The surface that this binder covered was a stretch of helices and adjoining loop, where aromatic and aliphatic side chains lay among lysines and arginines. It belonged to a protein from Holospora obtusa, possibly a single domain, in a nuclease family of the HNH/ENDO VII superfamily with a conserved AHH motif. The binder was an 86-residue miniprotein.

Target sequence: MFNKKRAPKPQEHEQIAQYFQEYKDQKFLVGTYKDLKKIGEARNEKFQHLKGGINGKAEFTVRHHVGTQANNRHFIAHDIHPDAGVSILIPKIWHESFVHTANKYKFNNLREALFWSIRDLRNCALRIPDSTLQNEVRQDLNTALLEVIRLNKVHFSEYLQKNLTK

Starting binder sequence: SEEEKLEEILEKMEEIFEEVKRKYRESGGSMTKSEVASLLSKIFGVKDKDGKKILIEDDDDDEPMSEEFFEEQISVTRKDMKELIQ

The two are predicted to dock like this:
């Protein structure tokens, strides 16, 4: 029932490397959950031969909410429709196995939720064993996470200004 | 004021950075990536309803963090924080 943090398996590292090498210039796409749907489906279609999905229609990537949905019905964002949440396209393995902190804890506001969601993603990149690929992924992630923060400021500035204590 | 609250957060952040840097030096470079990440997470001090601090789980495959990499993690954390509070 509860996801447990674990070391990535060798096959998982190889598949993640394949994915990031294929999308050298677009390792991370950022947008609302709704806006990323078609792009995510296209990538999953291309990668349906890799282990990461169900029945060979590999959902190797997922649209991962950052800030508003990552906290699963958190008081600070419960009235925002999931389709409007700022999201990032990441490997499903990261989403299912490695981005756990934001799901375990209560946050007082959107800034805290964003900070922890961002830390979870940065930690995923640190698990890439090939140092050259890891460096490339970390640099692209820096850019993508700035866009995640920017979009949250644009779309949810009211939530960034409030302190919610329940 | 909102500006005063944000400045207090920035000051706390820099105090935590200095503490983390001191611990890294004292470790002789043996501090792992998870330990650095855990210490840096103190900036927000996430707590449950009873005011207890929440602990970050360690990574089993954790490796010591080189000084160059450590300084980069400080830099990106500072940038993340400034972006979040501005």
């Amino acid at each position: 029932m509860f996801n447990k943090k674990r070391a990535p398996k060798p096959q998982e590292h190889e598949q993640i490397a394949q994915y990031f090498q294929e999308y050298k210039d677009q390792k991370f796409l950022v947008g609302t959950y709704k806006d990323l749907k078609k792009i995510g489906e296209a990538r999953n279609e291309k990668f349906q031969h890799l282990k990461g999905g169900i029945n060979g229609k590999a959902e190797f990537t997922v649209r991962h909410h950052v800030g508003t949905q990552a906290n699963n019905r958190h008081f600070i964002a419960h009235d925002i429709h999931p389709d409007a949440g700022v999201s990032i396209l990441i490997p499903k393995i990261w989403h299912e196995s490695f981005v756990h902190t934001a799901n375990k804890y209560k946050f007082n506001n959107l800034r805290e939720a964003l900070f922890w969601s961002i830390r979870d993603l940065r930690n995923c990149a640190l698990r890439i064993p090939d140092s050259t690929l890891q460096n490339e992924v970390r640099q692209d992630l820096n850019t993508a996470l700035l866009e995640v923060i920017r979009l949250n400021k644009v779309h949810f500035s009211e939530y960034l200004q409030k302190n919610l204590t329940k | 004021s909102e500006e005063e609250k944000l400045e207090e957060i920035l000051e706390k952040m820099e105090e935590i950075f200095e503490e983390v840097k001191r611990k890294y030096r004292e470790s002789g470079g043996s501090m792992t990536k998870s330990e650095v990440a855990s210490l840096l997470s103190k900036i927000f001090g996430v707590k449950d309803k009873d005011g207890k601090k929440i602990l970050i789980e360690d990574d089993d495959d954790d490796e010591p963090m080189s000084e160059e990499f450590f300084e980069e993690q400080i830099s990106v954390t500072r940038k993340d924080m400034k972006e979040l509070i501005q």

Every structure and outcome here reflects how a predictive model saw the interface, and none was measured in a laboratory. At the outset, the binder's second helix and the long loop after it lay against the target's Tyr105, Phe115 and Trp116, while its third helix ran past the target's Arg138, Arg122 and Ile149. Each design applied one or more swaps to the incumbent, meaning the best design up to that point, and was judged against it.

Design 1 made the loop swap p.Glu57Leu, which was computed to be favorable. The glutamate had formed a salt bridge with target Lys104, whereas the leucine rested against target Phe2. Binder Glu72 also gained a hydrogen bond to target Gln139. An exposed ion pair competes with water, so a nonpolar contact may have been worth more here. This design became the incumbent.

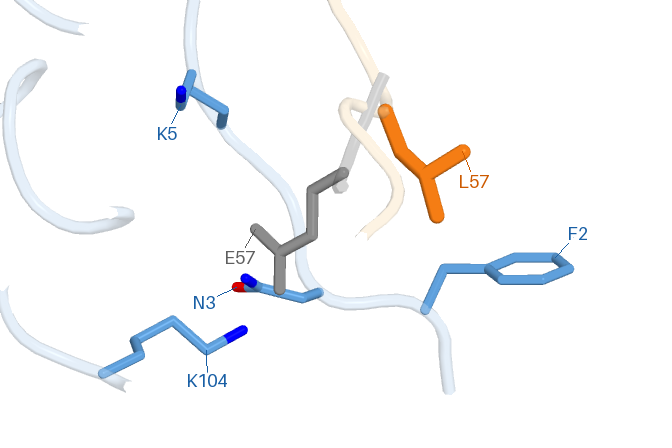
The p.Glu57Leu swap near target Phe2 and Lys104, with the old side chain gray, the new one orange and target residues blue. Here and below, any dashes link polar atoms that lie close in one sampled model; the text counts only contacts that most of the models share.

Design 2 combined p.Phe44Arg, p.Val76Glu and p.Asp80Glu, and was computed to be strongly unfavorable. Binder Phe44 had lain against target Glu112 and Phe115, while Val76 and Asp80 had met target Arg122, the latter through a salt bridge. The variant could not be placed reliably. Putting charges at two nonpolar contacts is a plausible cause, though no single swap could be blamed.

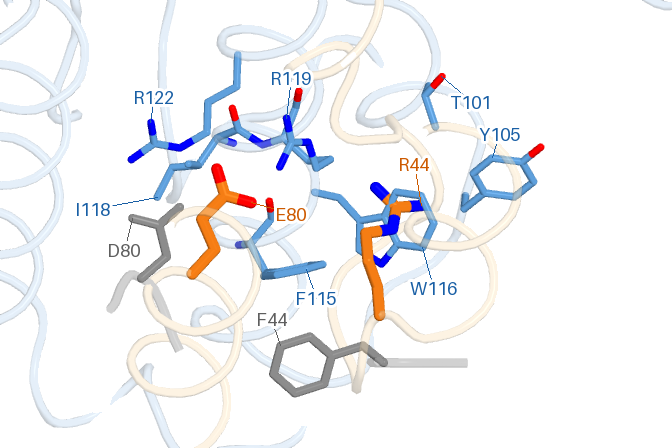
The p.Phe44Arg and p.Asp80Glu swaps overlaid on the earlier pose, near target Phe115, Trp116 and Arg122.

In design 3, p.Leu6Gln, p.Ser41Met and p.Phe44Met were together computed to be neutral. Position 6 had no lasting contact either way. Binder Met41 added target Tyr105 to its Trp116 contact, and Met44 kept target Glu112 and Phe115 while reaching Trp116. Binder Glu72 lost its bond to target Gln139. A flexible nonpolar chain apparently could replace the ring in this combination, but the incumbent stayed.

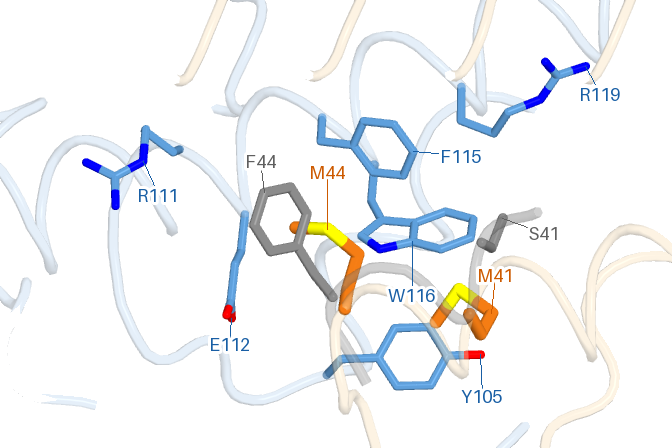
The p.Phe44Met and p.Ser41Met swaps beside target Tyr105, Glu112, Phe115 and Trp116.

Design 4 brought p.Ile56Tyr, p.Phe69Gln and p.Glu83Ala, a set computed to be favorable. Position 56 only grazed target Asn123 before and after. Position 69 left target Arg138 to lie against Leu126 and hydrogen-bond to Gln134, as suits an amide with both a donor and an acceptor. Binder Ala83 gave up target Leu146 and the salt bridge with Lys153, but retained Ile149 and a backbone hydrogen bond to Lys153. All three swaps passed into the new incumbent, their separate contributions unknown.

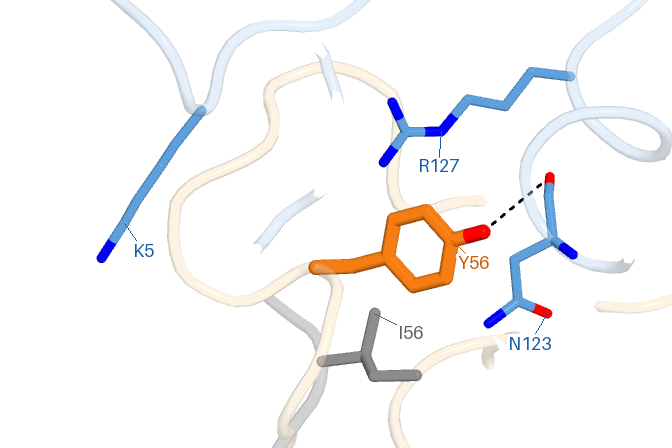
The p.Ile56Tyr swap near target Lys5, Asn123 and Arg127.

The lone swap of design 5, p.Ala83Ile, was computed to be highly unfavorable. Isoleucine touched more of the target, adding Leu146 and Arg150 to Ile149. However, the binder shifted, and its Lys33 and Gln69 lost their hydrogen bonds to target Leu126 and Gln134. A branched side chain at this end of the third helix may have levered distant contacts apart. The alanine was kept.

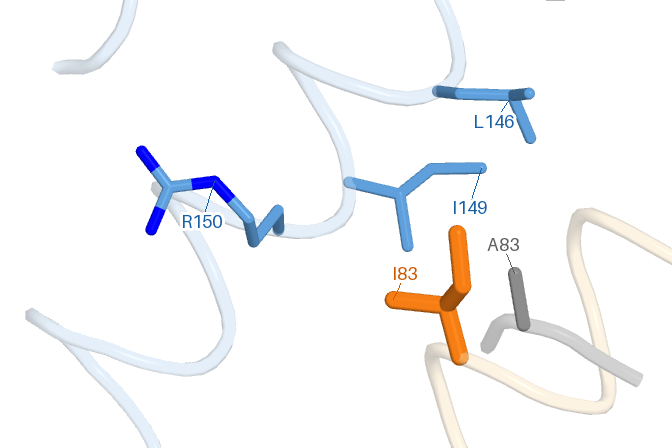
The p.Ala83Ile swap among target Leu146, Ile149 and Arg150.

For design 6, with p.Leu40Ile, p.Tyr56Asp and p.Met65Ser, the result was computed to be very unfavorable. The original residues had merely brushed target Phe115, Asn123 and Leu126, respectively, yet the variant had no dependable placement. Such light contacts did not explain the loss, and the swaps may instead have disturbed the binder's own structure.

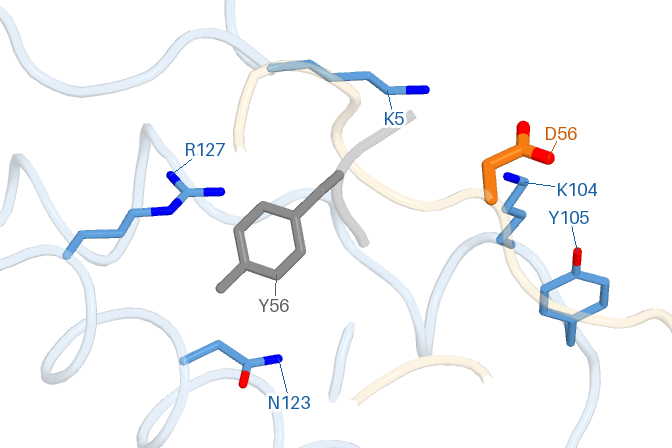
The p.Tyr56Asp swap overlaid on the earlier pose, near target Lys5, Asn123 and Arg127.

Design 7 reversed a charge in the second helix with p.Lys33Glu, and this was computed to be unfavorable. The lysine had leaned on target Leu126 and donated a hydrogen bond to its backbone, which a carboxylate cannot do. In a shifted pose, the glutamate met target Asn123 and paired with Arg127. The new salt bridge seemingly did not repay what was lost.

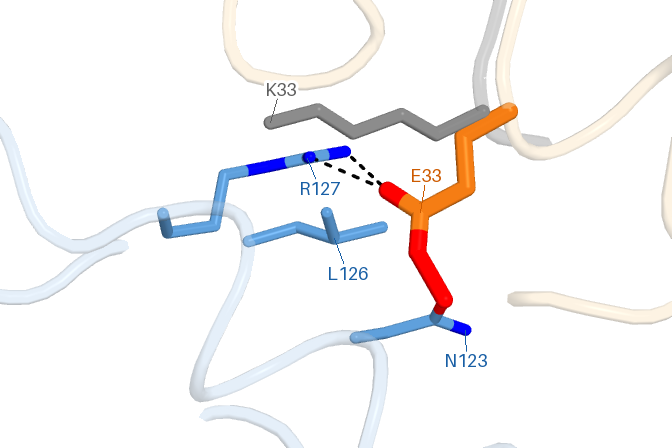
The p.Lys33Glu swap beside target Asn123, Leu126 and Arg127.

Design 8 introduced p.Leu6Val, p.Val46Pro and p.Leu55Glu, which were computed to be strongly favorable. Position 46 went from target Tyr105 and Phe107 to Phe107 and Trp116, while Val6 and Glu55 made only glancing contacts. The pose moved, bringing binder Lys5 onto target Leu164, Ala37 onto Arg119 and Tyr56 onto Asp120. Proline stiffens a loop and sits well against aromatic rings, which may have helped, but it was not tested alone. The trio was carried forward as the incumbent.

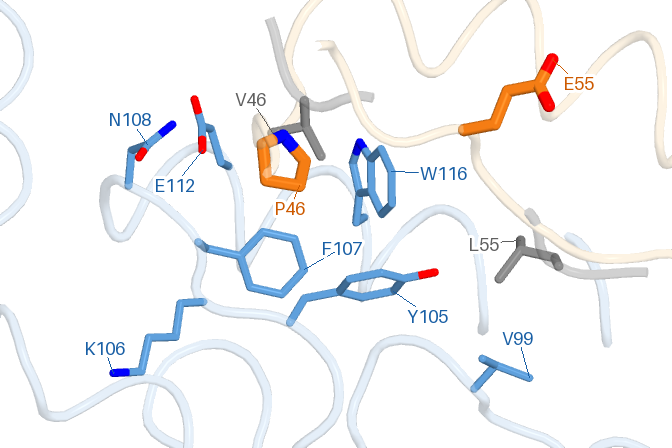
The p.Val46Pro and p.Leu55Glu swaps near target Tyr105, Phe107 and Trp116.

Next came p.Lys33Leu, p.Asp48Asn and p.Val76Ala in design 9, computed to be markedly unfavorable. Binder Leu33 touched target Asn123, Leu126 and Arg127 but could not supply the lysine's hydrogen bond. Position 48 remained out of steady contact, and Ala76 still met target Arg122. Binder Ala37 and Ile43 came away from target Arg119 and Phe115. The missing donor at 33 echoed design 7, although the other swaps could have contributed.

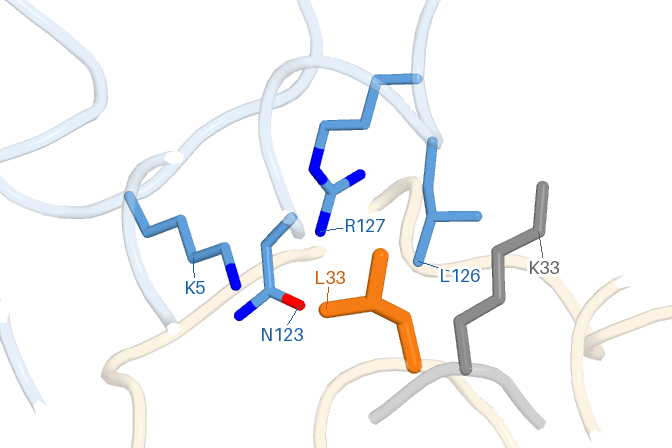
The p.Lys33Leu swap beside target Asn123, Leu126 and Arg127.

Design 10 carried p.Phe44Tyr, p.Gly45Lys and p.Glu68Tyr, and was computed to be unfavorable. Binder Tyr44 preserved the phenylalanine's contacts, and Lys45 only skimmed target Glu112. At position 68, a salt bridge with target Arg138 gave way to faint contact. Losing that pair, or the backbone freedom of glycine, may have outweighed the hydrogen bonds gained elsewhere to target Arg119 and Arg127.

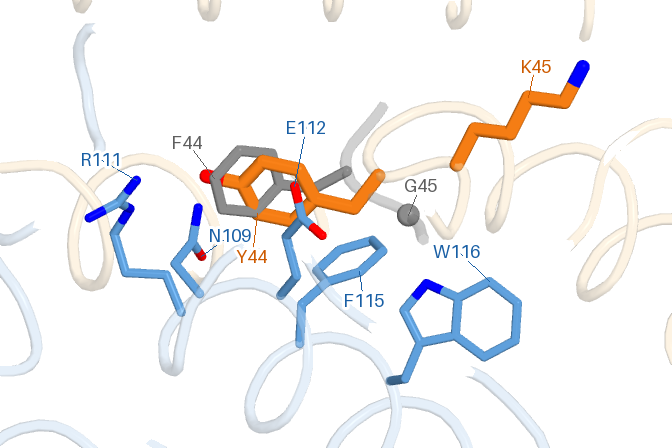
The p.Phe44Tyr and p.Gly45Lys swaps near target Arg111, Glu112, Phe115 and Trp116.

The swaps of design 11, p.Lys47Glu, p.Leu57Ile and p.Leu84Tyr, were also computed to be unfavorable. Position 47 lost its slight contact with target Asn108, and Ile57 settled against target Lys5. Binder Tyr84 kept target Leu114, Phe115 and Ile149 and extended to Leu160 and Leu164. Meanwhile, binder Lys5, Ile43 and Phe44 lost target Leu164, Phe115 and Arg111, respectively, so the larger ring may have crowded out its neighbors.

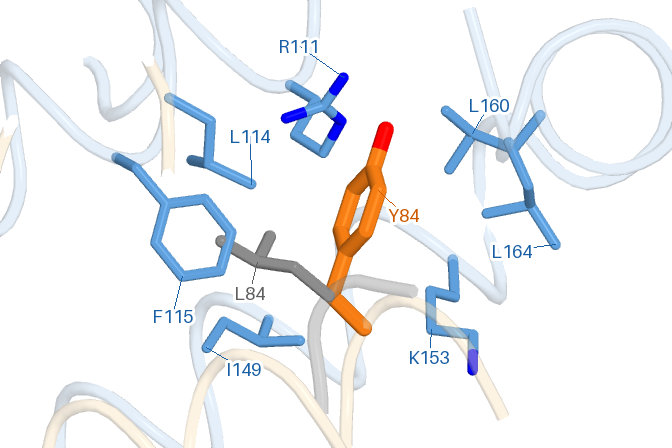
The p.Leu84Tyr swap among target Leu114, Phe115, Ile149, Leu160 and Leu164.

Design 12 joined p.Lys47Asn, p.Asp59Glu and p.Met65Tyr, and the combination was computed to be favorable. All three positions had been marginal. Now Asn47 bonded backbone to backbone with target Lys106 and hydrogen-bonded to Asn108. The longer Glu59 formed a salt bridge with target Arg119, while Tyr65 hydrogen-bonded to that arginine and lay against Leu126. Binder Lys33 exchanged its bond to target Leu126 for a backbone bond to Arg119. Surrounding this arginine with acceptors plausibly helped, and the design took over as incumbent.

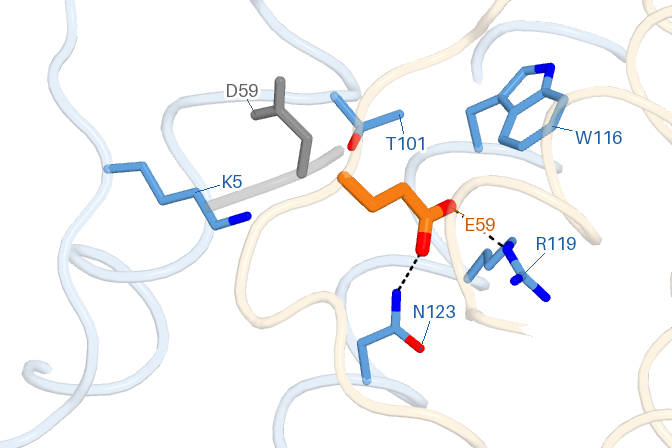
The p.Asp59Glu swap, with the old binder overlaid on the new pose, near target Lys5, Trp116 and Arg119.

With p.Leu40Ala, p.Pro46Phe and p.Lys49Glu, design 13 was computed to be severely unfavorable. Binder Leu40 had rested on target Phe115 and Trp116, and Pro46 on Tyr105 and Phe107, while Lys49 had brushed Lys106. No replacement held a steady contact. The binder moved, and its residues 44, 45 and 47 lost hydrogen bonds, suggesting that the fit against the aromatic patch had supported the loop.

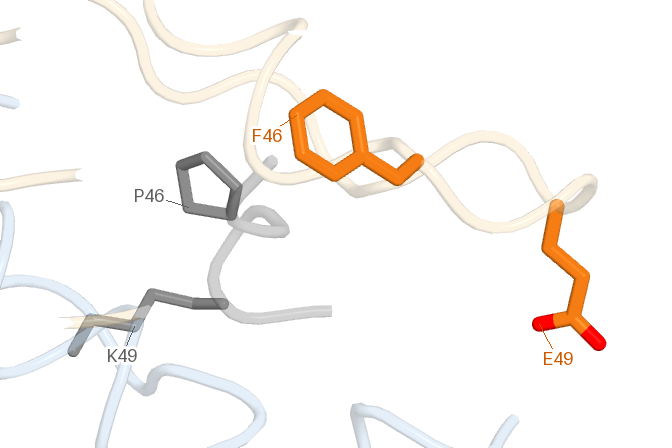
The p.Pro46Phe and p.Lys49Glu swaps, with the old binder overlaid on the new pose and no target residue close enough to draw.

Design 14 restored a lysine with p.Asn47Lys, a swap computed to be neutral. The bonds to target Lys106 and Asn108 both persisted. They therefore did not require asparagine, and the gain in design 12 probably came from its other swaps. The incumbent kept Asn47.

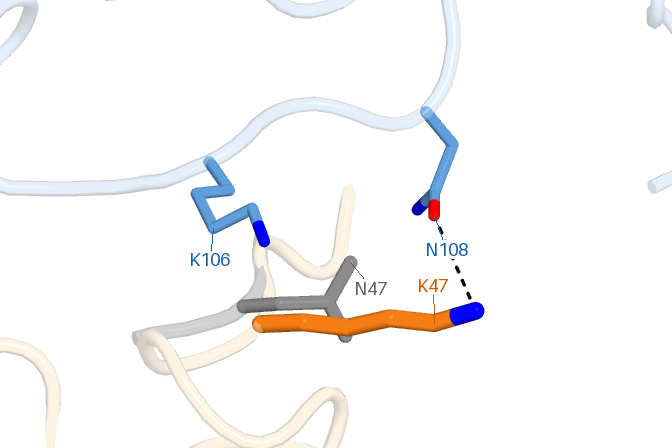
The p.Asn47Lys swap beside target Lys106 and Asn108.

In design 15, p.Ala37Ser was computed to make little difference. The serine, still small, stayed against target Trp116 and added a hydrogen bond to Arg119, while binder Glu72 lost one to target Asn142. Gain and loss may have cancelled, and the incumbent stood.

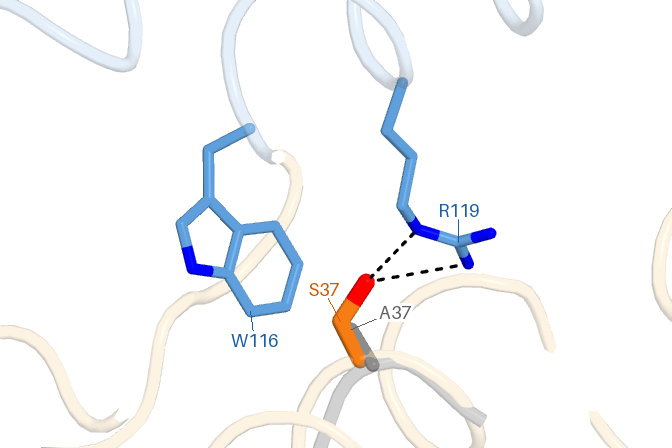
The p.Ala37Ser swap beside target Trp116 and Arg119.

Design 16 applied p.Glu2Lys, p.Lys49Ala and p.Ile54Thr, computed to be heavily unfavorable. Positions 2 and 49 had scarcely reached the target, but Ile54 had lain against target Tyr105, and the smaller, more polar threonine did not. The pose changed, with binder Leu40 leaving target Trp116 and residues 44 and 45 losing backbone hydrogen bonds. Ile54 may have anchored the loop, though its role was not isolated.

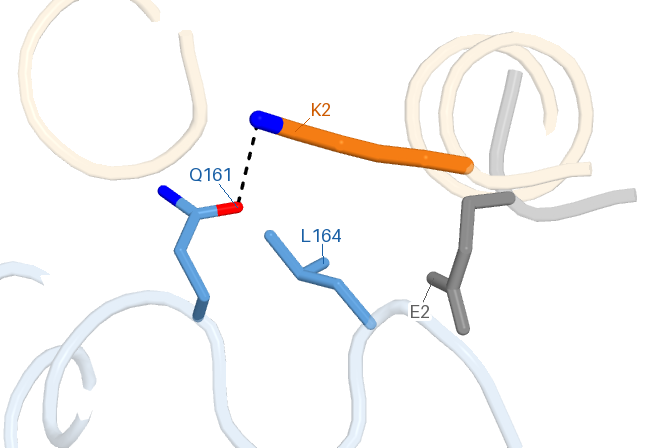
The p.Glu2Lys swap near target Gln161 and Leu164.

On its own, p.Asp58Met in design 17 was computed to be strongly unfavorable. The aspartate had made a salt bridge with target Lys104 and a backbone hydrogen bond to Tyr105. With methionine, no trustworthy pose emerged. A short acidic side chain likely helped fasten the loop to this basic site, in a way that an uncharged one could not.

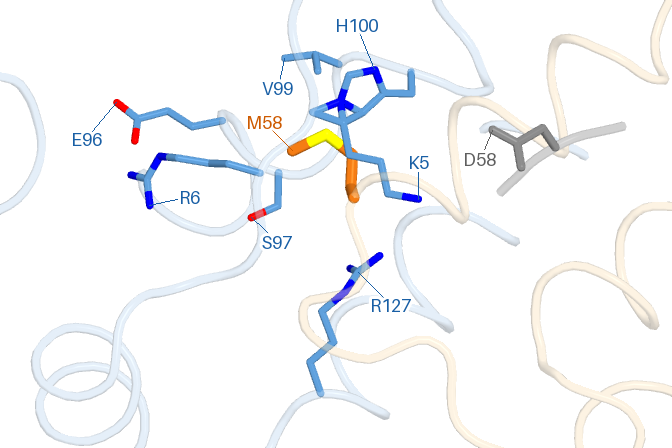
The p.Asp58Met swap overlaid on the earlier pose, near target Lys5, His100 and Arg127.

Design 18 comprised p.Lys5Thr, p.Val36Asn and p.Asn47Leu, and was computed to be very unfavorable. Position 5 left target Thr165 and only grazed Leu146, position 36 lost its faint contact with target Arg119, and Leu47 made neither of the asparagine's hydrogen bonds. The binder shifted and its Asp58 parted from target Lys104. Since lysine had been tolerated at 47, that position may need a polar side chain, but the accompanying swaps left this uncertain.

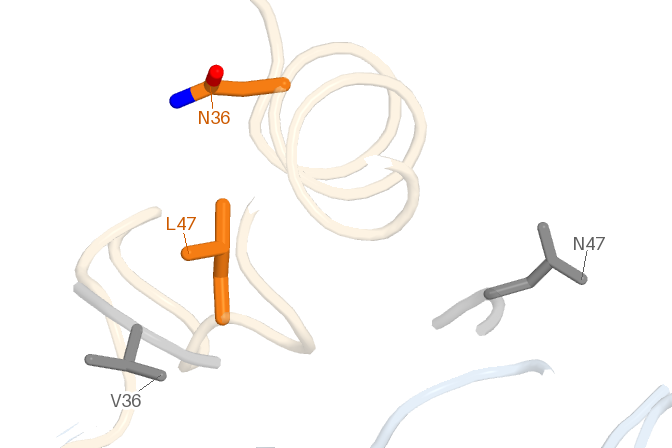
The p.Asn47Leu and p.Val36Asn swaps, with the old binder overlaid on the new pose and no target residue close enough to draw.

The best design overall was design 12, which accumulated the swaps of designs 1, 4 and 8 along with its own. It was computed to be far more favorable than the start, with a confidently predicted interface.

Final binder sequence: SEEEKVEEILEKMEEIFEEVKRKYRESGGSMTKSEVASLLSKIFGPNDKDGKKIEYLDEDDDEPYSEEQFEEQISVTRKDMKALIQ

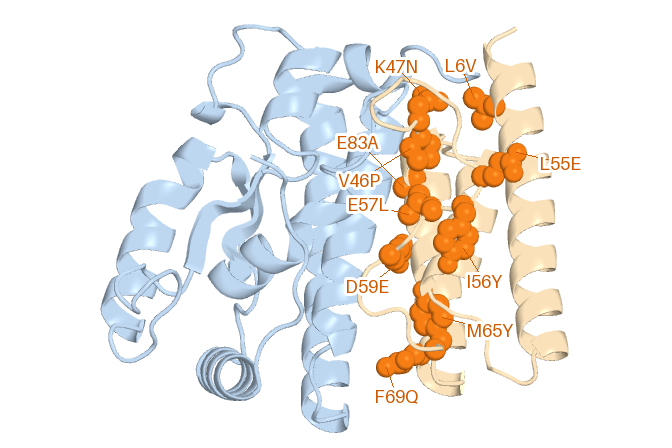
The whole final complex, with the target pale blue, the binder pale orange and side chains that differ from the start as orange spheres.

The predictions favored nonpolar cover for the target's Tyr105, Phe107, Phe115 and Trp116, supplied by binder Leu40, Phe44, Pro46, Ile54 and Leu57, with a small residue at 37. At the end of the third helix, they favored compact Ala83 and aliphatic Leu84 against the patch around target Ile149.

Around these patches, they favored acids and hydrogen-bond acceptors facing the target's basic residues. Binder Asp58, paired with target Lys104, had the clearest support from a single swap. Binder Glu59 and Tyr65 engaged target Arg119, and Asp61, Glu72 and Asp80 paired with target Arg127, Arg138 and Arg122, respectively. Lysine was preferred at binder position 33, and either asparagine or lysine served at 47.

The predictions argued against removing the acid at 58, placing one at 33, or putting a branched side chain at 83. Less certainly, because the swaps came in groups, they disfavored charge at 44 or 76, smaller residues at 40 or 54, and aromatic rings at 46 or 84. Extra contacts at one position were repeatedly not enough when the rest of the modelled interface loosened.